Target, head decoration protein: MVTLTDTRQATAHYLVSEANGMYRSREKVTIASGAGVLKAATVLGKVTASGKYVQFDQDGADGSQTAAGILWEGCDATSADVERVITARDSEVVAEQLIWPDDIIDAERNAALAQLAALGIIAR

Starting binder: SNEEERLRREVKALPNRLMAIALAKGFSGEELKRIKASFRAMEGLPLKEQIRRIRAMIEEVAQ

Backbone model:
């Protein structure tokens, strides 16, 4: 269950619903040092070699080119790893709130949305 | 004009068609970047010439 009981509207603002409460749909992960400043709702990819997460990059080759989750709360991972919660599976999200790379083309975004859908993350 | 609007719509749609084909064929991120750079390189050309070039790229990728 996601509850917006305080005034911080940016955290998880993309989330519509999630299955079986927060424990099944969410995951604690490491955002890799060098990922920069990321906002809530940033689509993430998982770097295969390290298992750490960065912004999804449709042009990547290190695993970041495969959409793997959505950032719950913004962070600054410019100079250090940062621990964060992500939407990892079995959720419904607001498509218009998702943050994509500036140079993404519709076909690439649609492919990434299909990757999220394979995890049970439905964008609508 | 209606013709200019039609050409603008086609110039927007063709890159997405090309990228969809390239993705389906398993093009690498590096190859996809080169295709996108080609779109940027032709932005100053007449719309009809842009369409001609992108259609030729679609034919080449679809082989």
């Amino acid at each position: 269950m996601v509850t917006l009981t305080d005034t911080r509207q940016a955290t998880a603002h993309y989330l519509v619903s999630e299955a079986n409460g927060m424990y099944r749909s969410r995951e604690k992960v490491t955002i890799a040092s060098g990922a920069g400043v990321l906002k809530a709702a940033t689509v993430l990819g998982k770097v295969t070699a390290s298992g750490k997460y960065v912004q999804f990059d449709q042009d990547g080759a290190d695993g970041s080119q495969t959409a793997a989750g959505i950032l719950w709360e913004g962070c600054d991972a410019t100079s250090a790893d940062v621990e964060r919660v992500i939407t990892a599976r079995d959720s419904e999200v607001v498509a218009e709130q998702l943050i994509w790379p500036d140079d993404i083309i519709d076909a690439e975004r649609n492919a990434a949305l299909a990757q999220l859908a394979a995890l049970g993350i439905i964008a609508r | 004009s209606n013709e200019e609007e039609r050409l603008r719509r086609e110039v927007k749609a063709l890159p997405n068609r090309l990228m969809a084909i390239a993705l389906a064929k398993g093009f690498s991120g590096e190859e996809l970047k080169r295709i996108k750079a080609s779109f940027r390189a032709m932005e100053g050309l007449p719309l009809k010439e842009q369409i001609r070039r992108i259609r030729a790229m679609i034919e080449e990728v679809a082989q």

All structures and effects on binding were predicted computationally, not measured.

## Trial 1: L32K

L32 lay in helix 2 of the starting binder, which had no reliable placement on the target and thus no assignable contacts. For L32K, the predicted binding verdict was strongly favorable. K32 formed salt bridges with target D59 and E108 and a hydrogen bond to the backbone of target Q58. Its long, positively charged side chain probably anchored the binder at an acidic patch that leucine could not complement. The swap was carried forward.

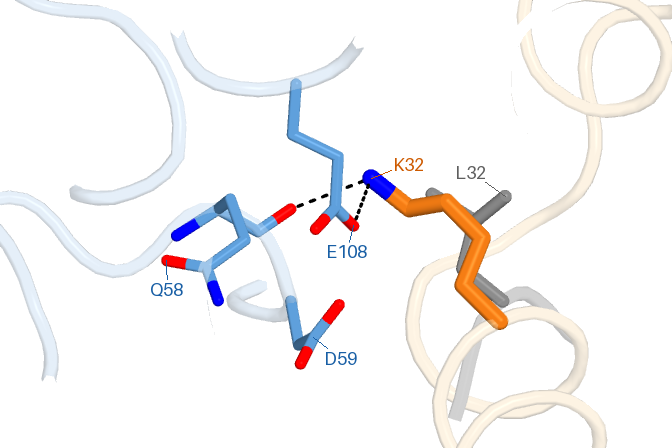
L32K with target Q58, D59 and E108, showing the old side chain in gray, the new one in orange and target residues in blue. Each close-up shows one of several predicted models, with close polar atoms joined by dashes; the description keeps to bonds found in a majority of the models.

## Trial 2: K33Y

Binder K33, in helix 2, rested against target D59. Benchmarked against the best design so far, K33Y ranked far lower for predicted binding. The variant could not be placed reliably and was dropped. Lysine's charge may have suited the nearby aspartate even without a salt bridge.

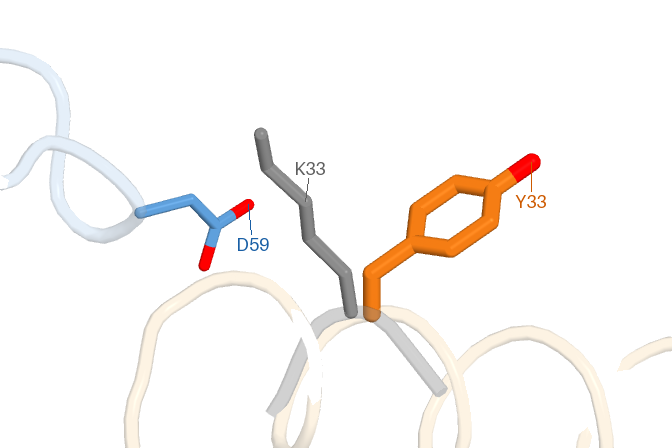
K33Y beside target D59.

## Trial 3: N16Y

Binder N16, in helix 1, lay against target A107 and hydrogen-bonded to its backbone. The N16Y form was predicted to grip the target far less tightly. It had no well-defined binding position and was discarded. Tyrosine was probably too large to reproduce the small amide's close approach to the backbone.

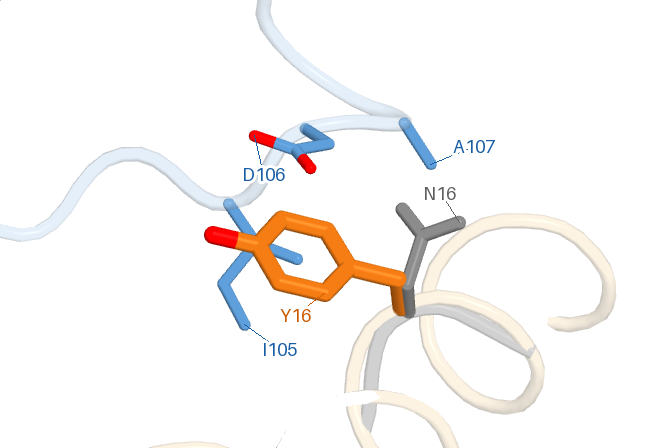
N16Y overlaid on the earlier design's pose, with target I105, D106 and A107.

## Trial 4: G29H

Binder G29, in helix 2, only grazed target D59. For G29H, the computed binding verdict was strongly unfavorable. No dependable complex emerged, and glycine stayed. There may have been too little room for a ring so near the target loop.

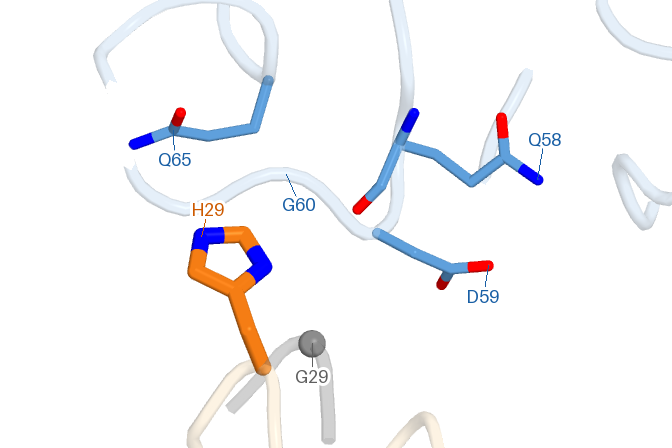
G29H with target Q58, D59, G60 and Q65.

## Trial 5: N16F+G29N

These swaps replaced binder N16, hydrogen-bonded to target A107, and binder G29, which brushed target D59. Against the best design so far, N16F+G29N ranked much lower for modelled binding. Its placement was uncertain, and neither swap was kept. Phenylalanine's side chain cannot supply that hydrogen bond, but the swaps' effects could not be separated.

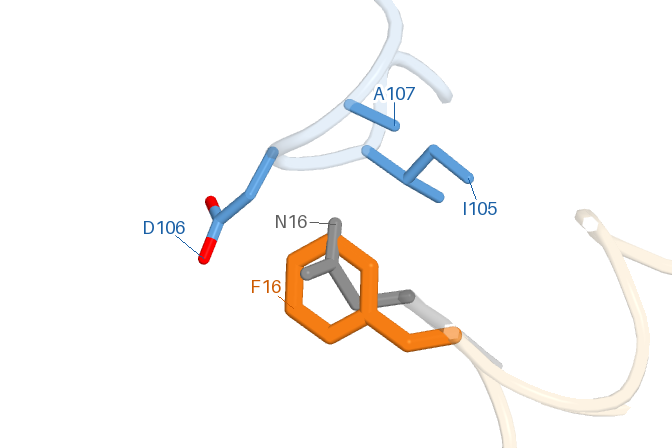
N16F with target I105, D106 and A107.

## Trial 6: K32H

Binder K32 bridged target D59 and E108 and bonded to the backbone of target Q58. The K32H form was expected to hold the target far less tightly. It lacked a credible docking position, so lysine remained. Histidine, shorter and mostly neutral, probably could not engage the acids in the same way.

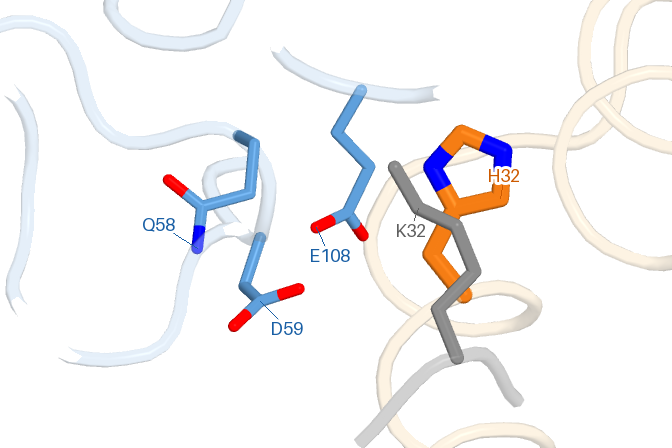
K32H with target Q58, D59 and E108.

## Trial 7: N16Y+G29N

Binder N16 met target A107, while binder G29 lightly touched target D59. Looking at N16Y+G29N, the predicted binding verdict was sharply unfavorable. No trustworthy contacts could be assigned, and the pair was dropped. N16Y had caused a large loss alone and could account for this one, leaving G29N's effect unknown.

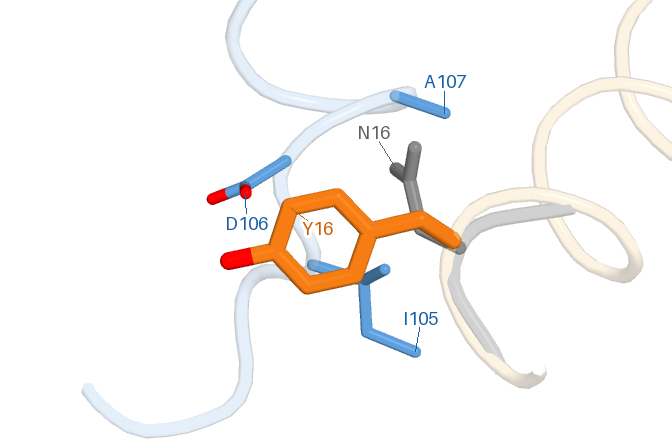
N16Y superimposed on the earlier design's pose, near target I105, D106 and A107.

## Trial 8: A20R+K32A

Binder A20, in helix 1, skimmed target A107, and binder K32 engaged target Q58, D59 and E108. Compared with the best design so far, A20R+K32A ranked far lower for computed binding and was not kept.

R20 still only skimmed target A107, while A32 retained faint contact with target D59 and E108. Binder N16 gained packing and a backbone hydrogen bond with target D106, and binder K36 gained packing against target E108, but binder M19 lost its packing against target A107. Losing K32's salt bridges and hydrogen bond plausibly outweighed the gains, although neither swap was tested alone.

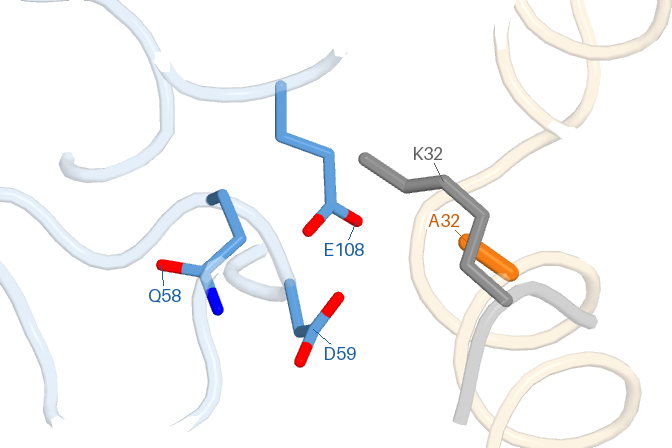
K32A with target Q58, D59 and E108.

## Trial 9: K32H+K36H

Binder K32 and K36, a turn apart in helix 2, each formed salt bridges with target D59 and E108; K36 also leaned on target I105. The K32H+K36H form was predicted to grip far more weakly. It found no convincing position, and both lysines stayed. Lost positive charge was the likely cause, though K32H alone had been enough for a large decline.

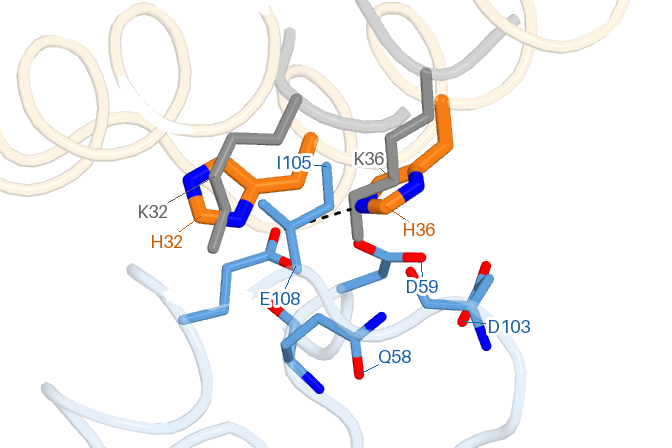
K32H+K36H with target Q58, D59, D103, I105 and E108.

## Trial 10: M19R

Binder M19, in helix 1, nestled against target I105, A107 and E108. For M19R, the modelled binding verdict was strongly unfavorable. The interface became uncertain, and the swap was rejected. Despite the nearby acid, arginine's charged tip probably suited this partly nonpolar surface less well than methionine did.

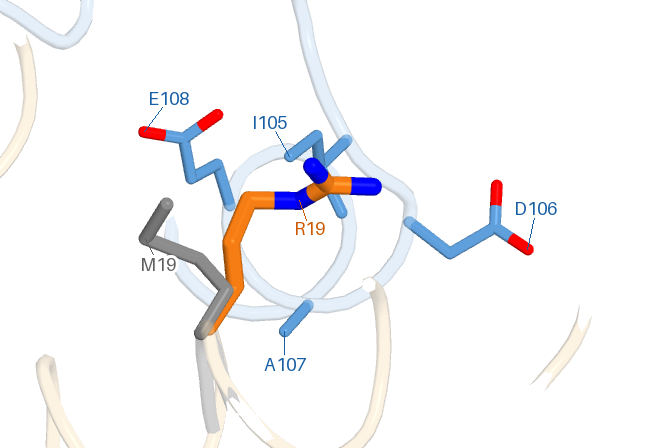
M19R overlaid on the earlier design's pose, with target I105, D106, A107 and E108.

## Trial 11: K32E

This swap reversed the charge of binder K32, the partner of target D59 and E108. Benchmarked against the best design so far, K32E ranked far lower for predicted binding. It gave no reliable complex and was discarded. Glutamate was probably repelled by the acids that lysine had attracted.

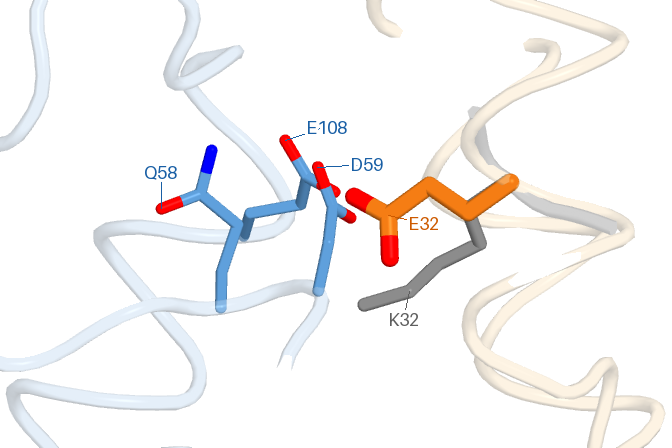
K32E laid onto the earlier design's pose, with target Q58, D59 and E108.

## Trial 12: P15M+K36Y

Binder P15, in helix 1, made marginal contact with target I105, while binder K36 lay against that residue and paired with target D59 and E108. The P15M+K36Y form was expected to grip much less tightly. Its position was unresolved, and neither swap was retained. Removing the salt bridges offered a likely explanation, but P15M may also have contributed.

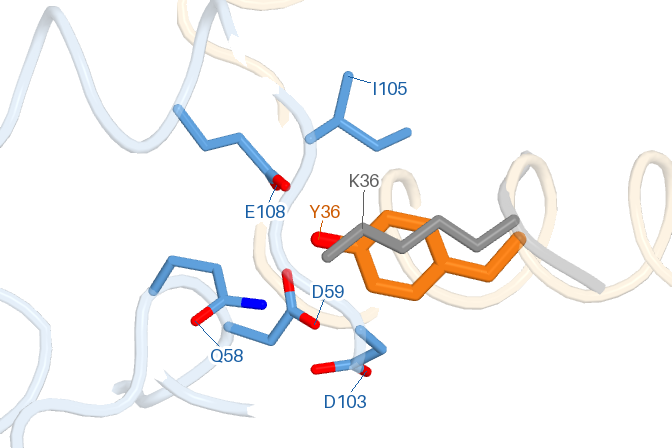
K36Y superimposed on the earlier design's pose, with target Q58, D59, D103, I105 and E108.

## Trial 13: K36M

Binder K36 combined packing against target I105 with salt bridges to target D59 and E108. Looking at K36M, the computed binding verdict was heavily unfavorable. No dependable arrangement emerged, so lysine stayed. Methionine is similarly long and flexible but uncharged, which suggested that a chain suited only to packing was insufficient here.

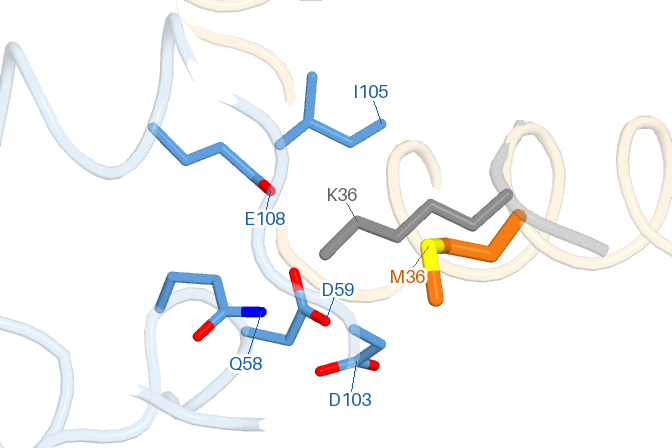
K36M overlaid on the earlier design's pose, with target Q58, D59, D103, I105 and E108.

## Trial 14: K36H

Here histidine replaced binder K36, which contacted target D59, I105 and E108. Against the best design so far, K36H ranked much lower for modelled binding and was dropped. H36 still packed against target I105 and hydrogen-bonded to target E108, but formed no salt bridges. Binder K32 also lost its salt bridges with target D59 and E108, suggesting that K36 helped hold the neighboring lysine in reach of the acids.

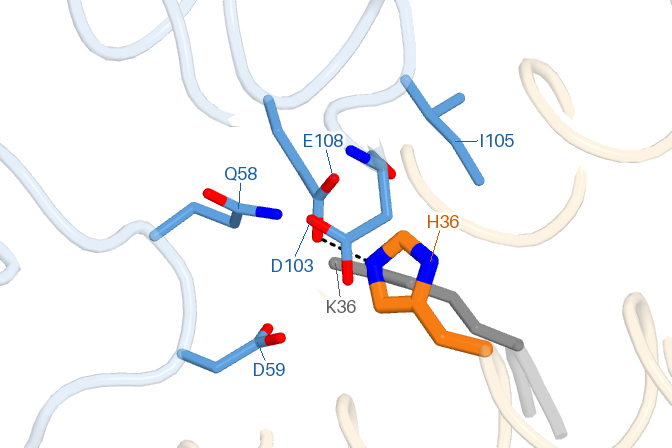
K36H with target Q58, D59, D103, I105 and E108.

## Trial 15: L23D

Binder L23, in helix 1, sat against target A107 and E108. The L23D form was predicted to hold the target far more loosely. It could not be positioned with confidence, and leucine remained. Aspartate probably both removed nonpolar packing and brought a repelling charge near target E108.

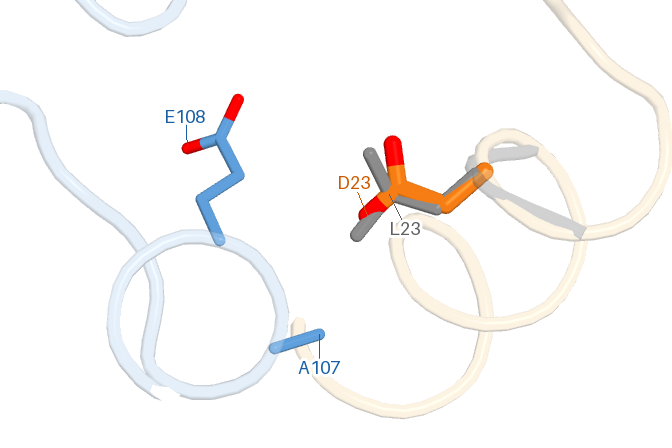
L23D laid onto the earlier design's pose, with target A107 and E108.

## Trial 16: P15Q+S38A

Binder P15 grazed target I105, while binder S38, in helix 2, had no consistent target contact. For P15Q+S38A, the predicted binding verdict was favorable, and both swaps were kept. Neither Q15 nor A38 touched the target persistently, so contacts did not explain the gain. Glutamine and alanine favor helices more than proline and serine do and may have steadied the binder, but neither swap could be credited individually.

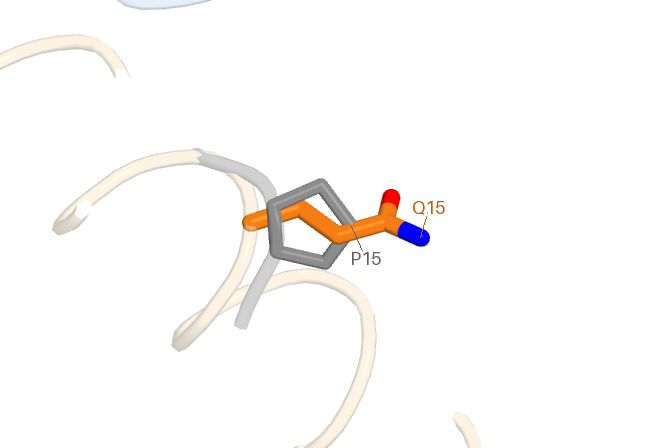
P15Q, with no target residue near enough to be drawn.

## What the predictions favored

The best design overall carried P15Q+L32K+S38A. It ranked far above the start for predicted binding, with a confidently modelled interface.

Final binder: SNEEERLRREVKALQNRLMAIALAKGFSGEEKKRIKAAFRAMEGLPLKEQIRRIRAMIEEVAQ

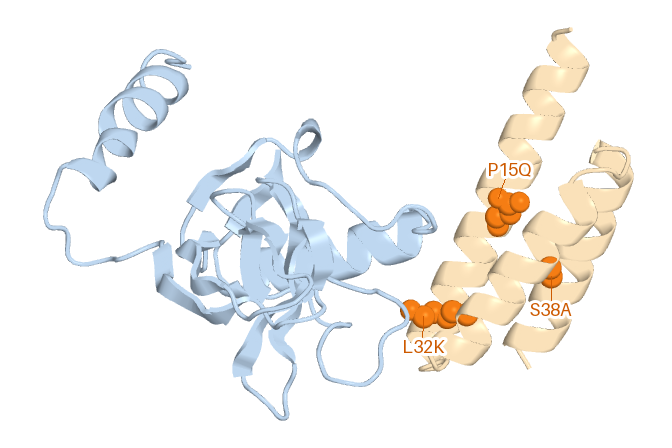
The whole final complex, with the target in pale blue, the binder in pale orange and the side chains changed by P15Q+L32K+S38A as orange spheres.

The predictions favored long, positively charged side chains on binder helix 2, facing target D59 and E108. Binder K32 and K36 supplied the salt bridges, with K32 also bonding to the backbone of target Q58 and binder K33 resting on target D59. Alongside these charges, they favored nonpolar packing: binder M19 against target I105, A107 and E108, binder L23 against target A107 and E108, and binder F39, which was never varied, against target I105. At binder position 16, they favored a small amide able to hydrogen-bond to the backbone of target A107.

On the binder, the predictions argued against neutral or acidic replacements for the interface lysines, aromatic rings at position 16, arginine at 19 and aspartate at 23. They also favored leaving glycine at 29. Helix-friendly residues at 15 and 38 were favored as a pair, even without lasting contact with the target.